Biochemist: The target is a DUF2007 domain-containing protein from Alphaproteobacteria: MIAIIKTNNPVTMSFARSVLQDSDIGFFMADVNASILEGSVGAILIRLMIIDEDEADARKALIAAGLEKELEPPSK

The starting antibody Fv, numbered sequentially along each chain, is: VH: EVQLVESGGGLVKPGGSLKLSCAASGFAFQFRSMSWVRQTPEKRLEWVAMIKWNNNPQYYPDSVKGRFTISRDNAKNTLYLQMSSLRSEDTAMYYCARGAFLFKFDYWGQGTLVTVSA VL: DIQMTQSPASQSASLGESVTITCLASQTIGTRLAWYQQKPGKSPQLLIYAASTLEDGVPSRFSGSGSGTKFSFKISSLQAEDFVSYYCQQLYSLPWTFGGGTKLEIK

Co-folded model of the target and the binder:
């Protein structure tokens, strides 16, 4: 499992989920343990998680939908 | 490697019931939508059920709606098809298939034969 | 329901030739079309999805094209193992529907 997007923006998260659902790409959402080391106690990031083998296809779909700037770095 | 193995096919009289199973391995089953596709003696392919990965919504064509029920057990990596009120036109080879991920059915099992005859 | 009209129903050809199979959709399906090969006694195998994308491991002599309602599948330089059956499938809207199939026979 890898995180393809980490965000606290509910609009970004909702749109990203709809893009993955349209292609029937499996996902789940996980809380990022908002690290106290990030310096914001109230900042909670949600991780959009996908299986490792789907990374290339999920990135392609999200980029085509205009979410390139939201993507986490490629896992390689 | 991805493997799908169907079982439970056989001979049944019209009006009868039968439950098919599909054992899945080699992939994250819980994150894949799964389907049943049948092939008639005339070699026509017909999709007959899909269960999605997200909270298990189920979909059927009108030809089997109300008579067939698709289900899954993610703990056992197993897909099921409960068939009821069987008719002669339900005679077919029944395939378990992984799809419609990325609008494709990328892996299919070997099939299990269902024959509905008096 | 979207009807898929596949033609021809059968086709004869010789080794090394090229053949083209056509599927017509009764309404637009964008590029949500797959092509399958089925050897006798075996289950279908995915060759092409999204109209033109080869599945991993599929030989490059297989190709697909089209969008909207008209789709073509081509085999270049036919090999002995290619003389089997082929099916298209639309995955634009439920119910997912298949073409009637094309049986490719050696002359």
């Amino acid at each position: 499992m890898i995180a393809i997007i980490k965000t606290n923006n509910p609009v970004t998260m909702s749109f990203a989920r709809s893009v993955l659902q349209d292609s029937d790409i499996g996902f789940f959402m996980a809380d990022v343990n908002a690290s106290i080391l990030e310096g914001s106690v109230g900042a909670i990031l949600i991780r959009l998680m996908i299986i490792d083998e789907d990374e290339a296809d999920a990135r392609k779909a999200l980029i085509a939908a205009g979410l390139e700037k939201e993507l986490e770095p490629p896992s390689k | 490697e991805v493997q799908l193995v169907e079982s439970g096919g056989g001979l049944v009289k019209p009006g009868g019931s039968l439950k098919l199973s599909c054992a899945a391995s080699g992939f994250a089953f819980q994150f894949r939508s799964m389907s049943w596709v049948r092939q008639t003696p005339e070699k026509r392919l017909e999709w007959v059920a899909m269960i999605k990965w997200n909270n298990n919504p189920q979909y059927y064509p009108d030809s089997v709606k109300g008579r067939f029920t698709i289900s899954r057990d993610n703990a056992k990596n197993t897909l099921y098809l409960q068939m009821s009120s069987l008719r002669s036109e339900d005679t077919a080879m029944y395939y378990c298939a992984r799809g419609a991920f990325l609008f494709k059915f990328d892996y299919w099992g070997q099939g299990t034969l269902v024959t509905v005859s008096a | 329901d979207i009807q898929m009209t596949q033609s021809p129903a059968s086709q004869s050809a010789s080794l090394g030739e090229s053949v083209t199979i056509t599927c017509l959709a009764s309404q637009t399906i964008g590029t949500r079309l797959a092509w399958y090969q089925q050897k006798p006694g075996k289950s279908p195998q995915l060759l092409i999805y999204a109209a033109s994308t080869l599945e991993d491991g599929v030989p490059s002599r297989f190709s697909g094209s089209g969008s909207g309602t008209k789709f073509s599948f081509k085999i270049s330089s036919l090999q002995a193992e290619d003389f089997v059956s082929y099916y298209c499938q639309q995955l634009y809207s439920l119910p997912w529907t298949f073409g009637g199939g094309t049986k490719l026979e050696i002359k």

Structural biologist: All structures and binding effects here are computed rather than measured, and may be mistaken.

Biochemist: In round one, R32Q replaces light-chain Arg32, which forms a salt bridge with target Asp22. Would it disrupt binding?

Structural biologist: Yes, predicted binding is weaker. Glutamine makes no lasting contact, probably because it lacks the charge and reach that suit Asp22. Arginine stays.

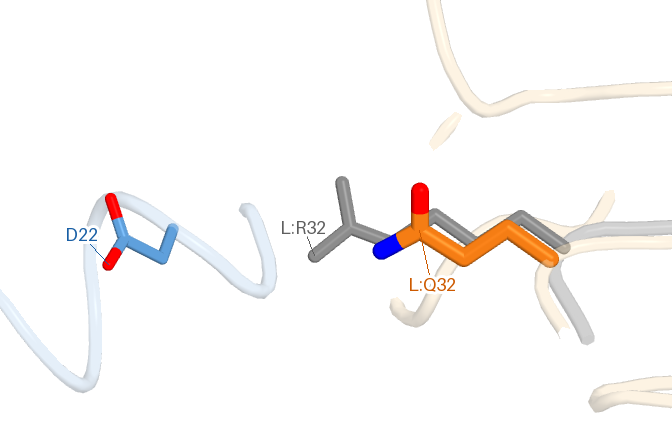
Light-chain R32Q beside target Asp22, with the old side chain gray, the new one orange and target residues blue. The close-ups each come from a single predicted structure, whose polar contacts are dashed; only those that persist from model to model count as bonds in the text.

Biochemist: Next come heavy-chain K52R, N54Y and F101P. Lys52 pairs with target Asp24, Asn54 grazes Gln21, and Phe101 lies against Ile25 and Asp54, its backbone hydrogen-bonding to Asp24. What happens to the complex's strength?

Structural biologist: It is predicted to rise, making this the running best. Arg52 keeps the salt bridge and hydrogen-bonds to target Gln21's backbone. Tyr54 hydrogen-bonds to Arg17 and rests on Gln21 and Phe27. Pro101 loses the backbone bond but adds contact with Asp57. The broader grip may explain the gain, though no edit is isolated.

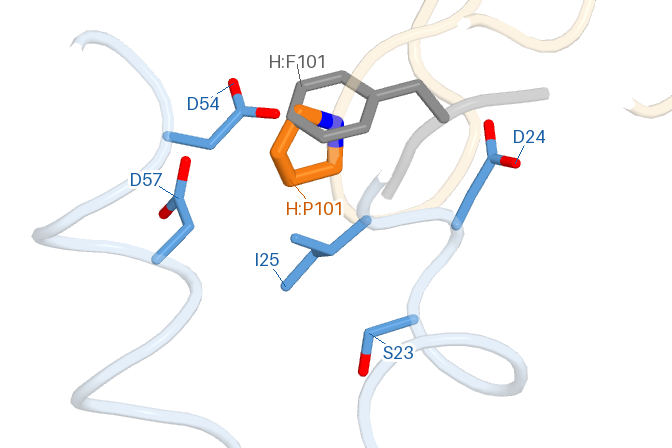
Heavy-chain F101P near target Asp24, Ile25, Asp54 and Asp57.

Biochemist: Heavy-chain Phe31 sits against target Met1, Phe27 and Phe28. I claim F31H binds better than the running best. Agree?

Structural biologist: I disagree; it is predicted to bind far worse. Histidine retains only Phe28, and its polar ring probably suits this greasy patch poorly.

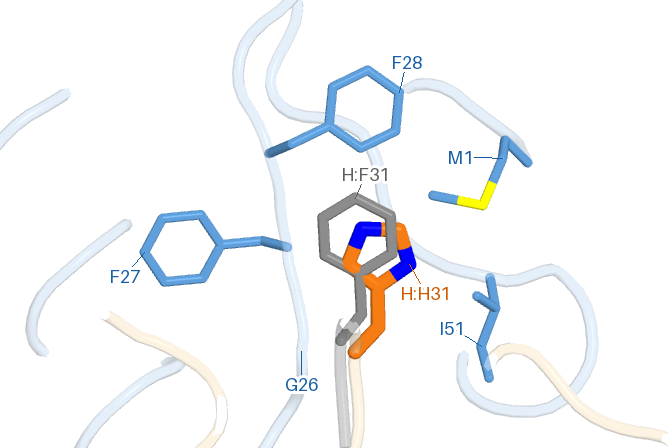
Heavy-chain F31H near target Met1, Phe27 and Phe28.

Biochemist: Heavy-chain Ser33 hydrogen-bonds to target Asp24, Trp53 covers Gln21 and Ile25 through Phe27, and Phe103 touches Asp24. After S33A, W53R and F103I, how well does the antibody bind?

Structural biologist: Far less well, by prediction, with no reliable placement on the target. Losing a hydroxyl and two aromatic side chains could each contribute.

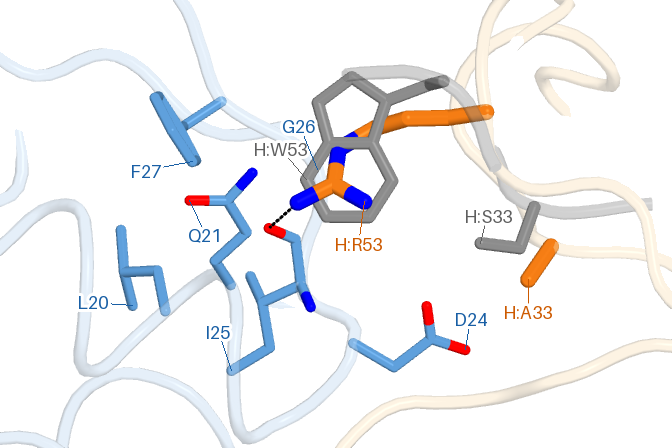
Heavy-chain W53R and S33A near target Asp24, Ile25, Gly26 and Phe27.

Biochemist: Heavy-chain Tyr54 contacts target Arg17, Gln21 and Phe27, Ala100 skims Ser23 and Asp24, and Leu102 lies on Ser23, bonded backbone to backbone. Would Y54Q, A100Y and L102H disrupt binding?

Structural biologist: Yes, severely in the prediction, and no convincing complex emerges. A tyrosine at heavy-chain 100 may be too bulky, but the other edits could matter too.

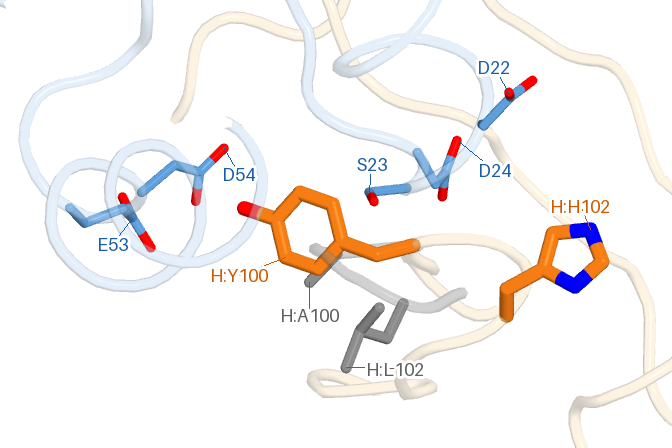
Heavy-chain A100Y and L102H near target Ser23 and Asp24, overlaid on the earlier pose.

Biochemist: Heavy-chain Arg32 touches target Ile51 and pairs with Glu53 and Asp54, while Pro101 meets Ile25, Asp54 and Asp57. Light-chain Tyr49 hydrogen-bonds to Asp57. What do heavy-chain R32I and P101L with light-chain Y49I do to the complex?

Structural biologist: They are predicted to weaken it greatly, leaving its arrangement uncertain. Hydrocarbon side chains would give those carboxylates neither a countercharge nor a hydrogen bond.

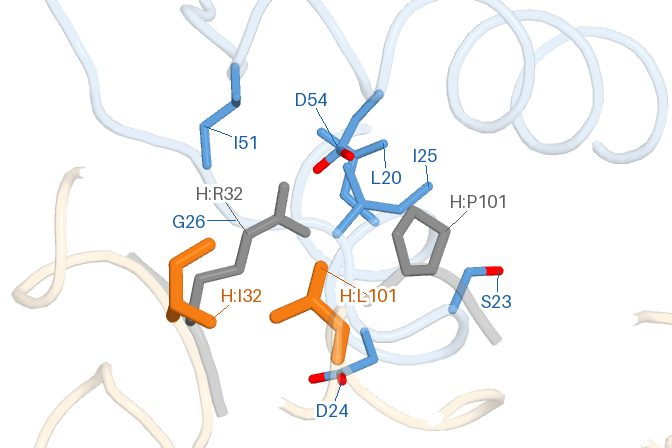
Heavy-chain P101L and R32I near target Ile25, Ile51 and Asp54, overlaid on the earlier pose.

Biochemist: Heavy-chain Phe31 occupies the target's Met1 patch, Arg52 holds Gln21 and Asp24, and Tyr54 reaches Arg17. Suppose I claim F31S, R52H and Y54H beat the running best?

Structural biologist: I disagree; computed binding is much worse, without a dependable pose. The shorter replacements probably sacrifice both hydrophobic cover and the salt bridge.

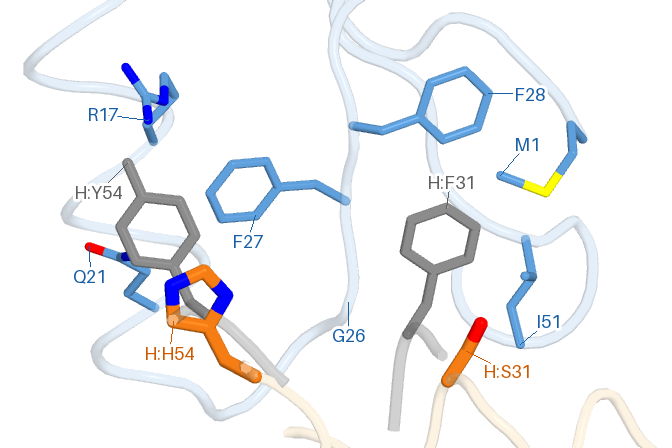
Heavy-chain F31S and Y54H near target Met1, Arg17, Gln21 and Phe28.

Biochemist: Heavy-chain Arg32 pairs with target Glu53 and Asp54, Tyr54 bonds to Arg17, and Pro101 rests on Ile25. How is binding after R32Y, Y54D and P101F?

Structural biologist: Probably far poorer, as the prediction finds no trustworthy fit. Aspartate might complement target Arg17, but losing the arginine and the aromatic packing beside it may outweigh that.

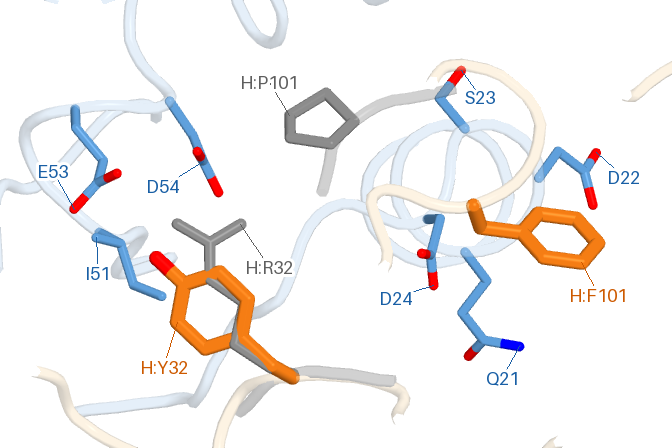
Heavy-chain P101F and R32Y near target Asp24, Glu53 and Asp54, overlaid on the earlier pose.

Biochemist: Heavy-chain Ala100 only brushes target Ser23 and Asp24. Would A100G disrupt binding?

Structural biologist: No, it enhances predicted binding and joins the running best. Glycine's own contacts are just as faint. Elsewhere, heavy-chain Phe31 reaches target Ile51, light-chain Arg32 hydrogen-bonds to Asp22's backbone, and light-chain Tyr49 settles against Asp57. Removing the methyl may let the loop seat better.

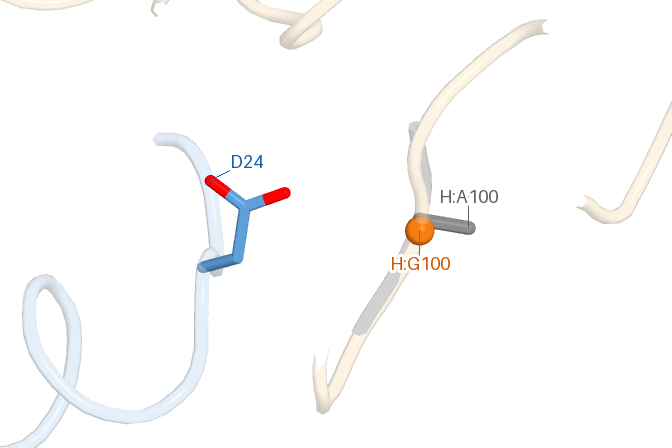
Heavy-chain A100G beside target Asp24.

Biochemist: Heavy-chain Arg32 pairs with target Glu53 and Asp54, Arg52 with Asp24, and Tyr54 bonds to Arg17. How do R32H, R52S and Y54K affect the complex's strength?

Structural biologist: It falls sharply in the prediction. His32 only grazes target Ile51 and Glu53, Ser52 has no stable partner, and Lys54 sits near the equally positive Arg17. Lost salt bridges and added repulsion probably combine.

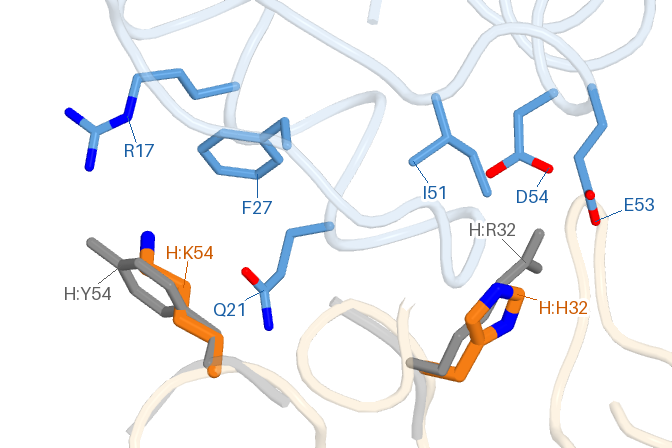
Heavy-chain Y54K and R32H near target Arg17, Glu53 and Asp54.

Biochemist: Heavy-chain Pro101, Leu102 and Phe103 lie against target Ile25, Ser23 and Asp24, respectively. I claim P101H, L102S and F103H improve on the running best.

Structural biologist: I disagree; predicted binding is far worse, and the antibody has no clear placement. This loop tip may need its nonpolar surface, its proline-imposed shape, or both.

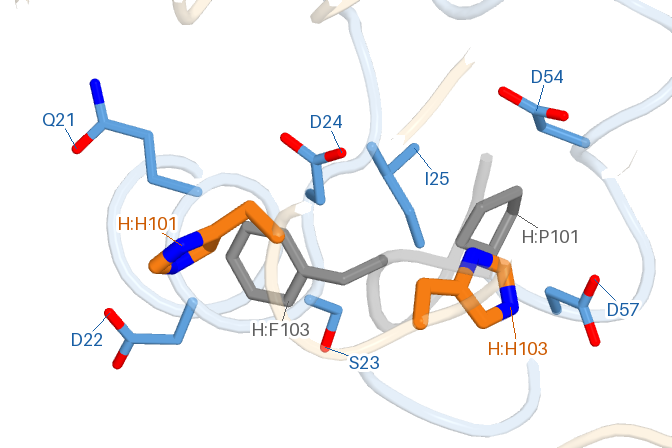
Heavy-chain P101H and F103H near target Ser23, Asp24 and Ile25, overlaid on the earlier pose.

Biochemist: Heavy-chain Tyr54 contacts target Arg17 and Gln21, Gly99 skims Asp24, and Pro101 meets Ile25, Asp54 and Asp57. How well does it bind after Y54E, G99H and P101F?

Structural biologist: Much less well, the prediction suggests, with no credible pose. Larger residues may crowd the loop, although the starting design accommodates phenylalanine at heavy-chain 101.

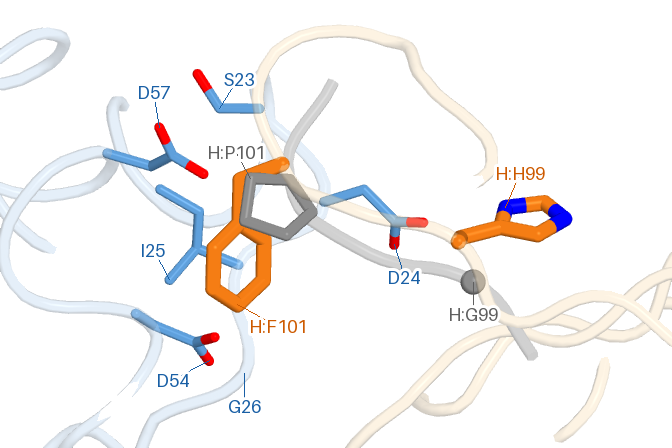
Heavy-chain P101F and G99H near target Asp24, Ile25 and Asp54.

Biochemist: Heavy-chain Leu102 leans on target Ser23, and their backbones hydrogen-bond. Would L102Q disrupt binding?

Structural biologist: Yes, the predicted loss is large. Glutamine keeps the backbone bond and adds one to target Asp57, but stops packing against Ser23. The contacts hardly explain so large a drop; perhaps nonpolar bulk matters here.

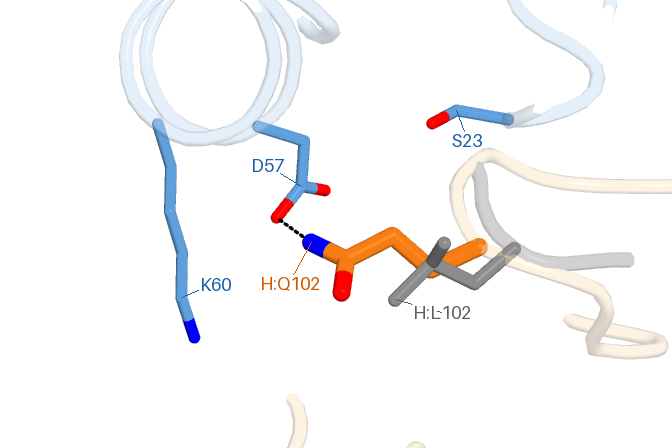
Heavy-chain L102Q near target Ser23, Asp57 and Lys60.

Biochemist: Heavy-chain Arg32 pairs with target Glu53 and Asp54, while Gly100 and Phe103 lie by Asp24. What do R32A, G100K and F103K do to the complex?

Structural biologist: They weaken it greatly in the prediction, and no pose is convincing. Lysines might seem suited to an acidic surface, but may not fit here, and the arginine is gone too.

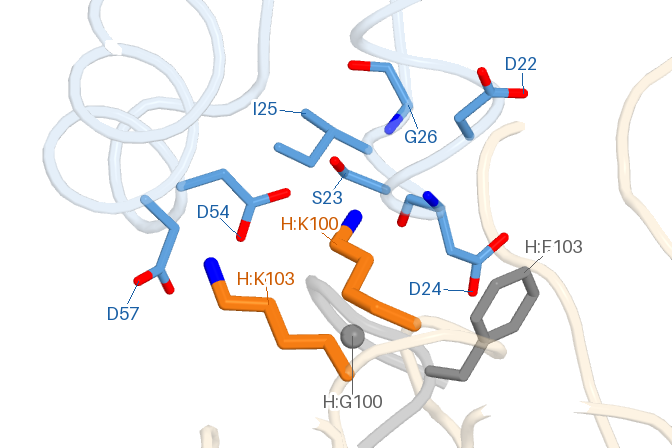
Heavy-chain F103K and G100K near target Ser23 and Asp24, overlaid on the earlier pose.

Biochemist: Heavy-chain Lys104 forms a salt bridge with target Asp57. I claim K104M binds better than the running best. Agree?

Structural biologist: No, it is predicted to bind far worse, with no reliable placement. Methionine is similarly long but uncharged, which suggests the charge is what counts.

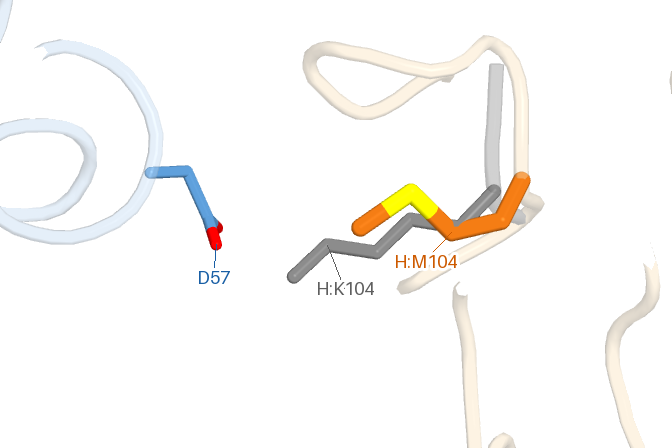
Heavy-chain K104M beside target Asp57, overlaid on the earlier pose.

Biochemist: Heavy-chain Ala28 grazes target Ile51, Phe31 contacts Met1, Phe27, Phe28 and Ile51, and Leu102 sits on Ser23. How is binding after A28P, F31L and L102Y?

Structural biologist: Probably better, by prediction, so this becomes the running best. Pro28 rests on target Ile51, and Leu31 keeps Met1 and Ile51. Tyr102 preserves the Ser23 contacts, lies against Asp57 and hydrogen-bonds to the backbones of Asp57 and Ala61. Tyrosine may combine leucine's packing with polar reach, but the edits share the credit.

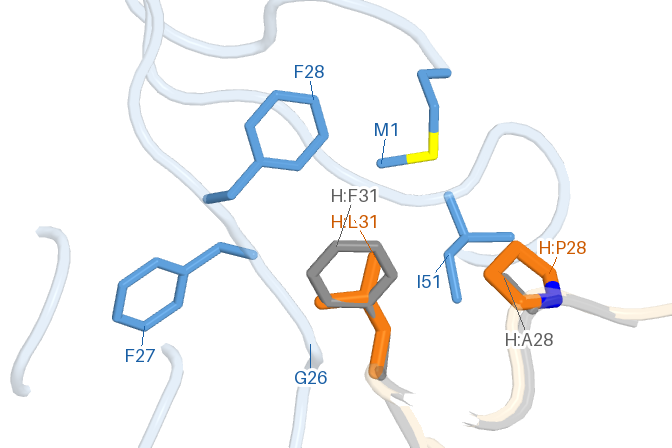
Heavy-chain F31L and A28P near target Met1, Phe28 and Ile51.

Biochemist: Heavy-chain Arg32 holds target Ile51, Glu53 and Asp54, and Phe103 touches Asp24. Light-chain Tyr49 hydrogen-bonds to Asp57. Would heavy-chain R32D and F103Y with light-chain Y49F disrupt binding?

Structural biologist: Yes, predicted binding is far weaker, and the antibody docks differently. Heavy-chain Asp32 just brushes target Arg17, while heavy-chain Tyr103 and light-chain Phe49 move to the patch around Met1 and Phe28. Reversing the charge beside two acids plausibly destabilizes the original pose.

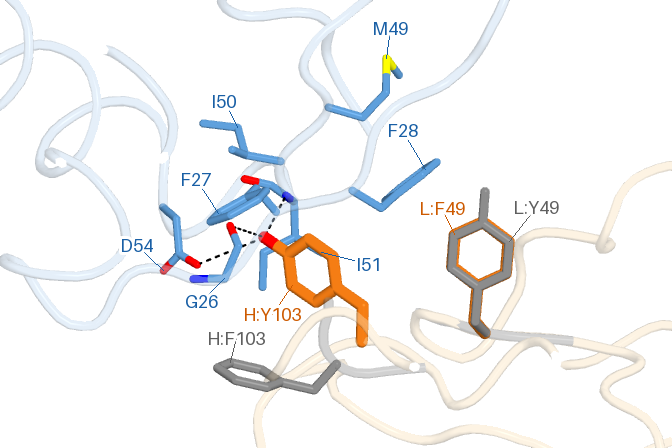
Heavy-chain F103Y and light-chain Y49F near target Phe27, Phe28 and Ile51, with the old binder overlaid on the new pose.

Biochemist: Which design is best overall?

Structural biologist: The one carrying heavy-chain A28P, F31L, K52R, N54Y, A100G, F101P and L102Y. It is predicted to bind far better than the start, with a confidently modelled interface: VH: EVQLVESGGGLVKPGGSLKLSCAASGFPFQLRSMSWVRQTPEKRLEWVAMIRWYNNPQYYPDSVKGRFTISRDNAKNTLYLQMSSLRSEDTAMYYCARGGPYFKFDYWGQGTLVTVSA VL: DIQMTQSPASQSASLGESVTITCLASQTIGTRLAWYQQKPGKSPQLLIYAASTLEDGVPSRFSGSGSGTKFSFKISSLQAEDFVSYYCQQLYSLPWTFGGGTKLEIK

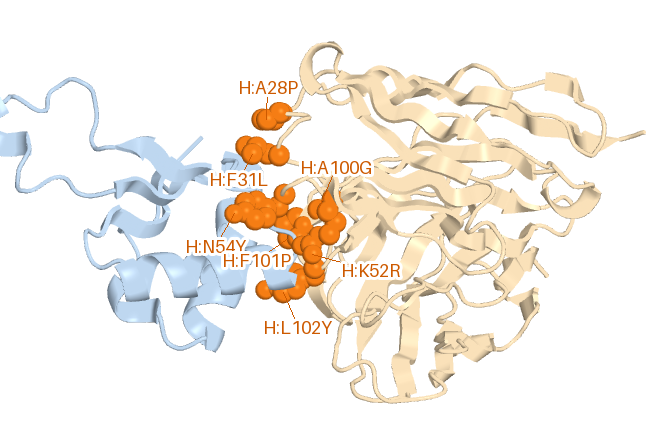
The final complex, with the target pale blue, the binder pale orange and changed side chains as orange spheres.

Biochemist: What does this target want from a binder?

Structural biologist: The predictions favor positive charges placed against its acids: heavy-chain Arg32 at Glu53 and Asp54, Arg52 at Asp24 and Lys104 at Asp57, plus light-chain Arg32 near Asp22. Heavy-chain Ser33 and light-chain Tyr49 add hydroxyl bonds to Asp24 and Asp57.

On the heavy chain, they favor nonpolar residues at 28 and 31 for the target's Met1 and Ile51 patch, tryptophan at 53 over Ile25 through Phe27, and tyrosine at 54 by Arg17. The third loop does best with a tiny residue at 100, proline at 101, tyrosine at 102 and phenylalanine at 103, though many of these preferences rest on combined edits.

They disfavor removing those charges, putting lysine beside target Arg17, crowding that loop, or placing histidine at heavy-chain 31 or glutamine at 102.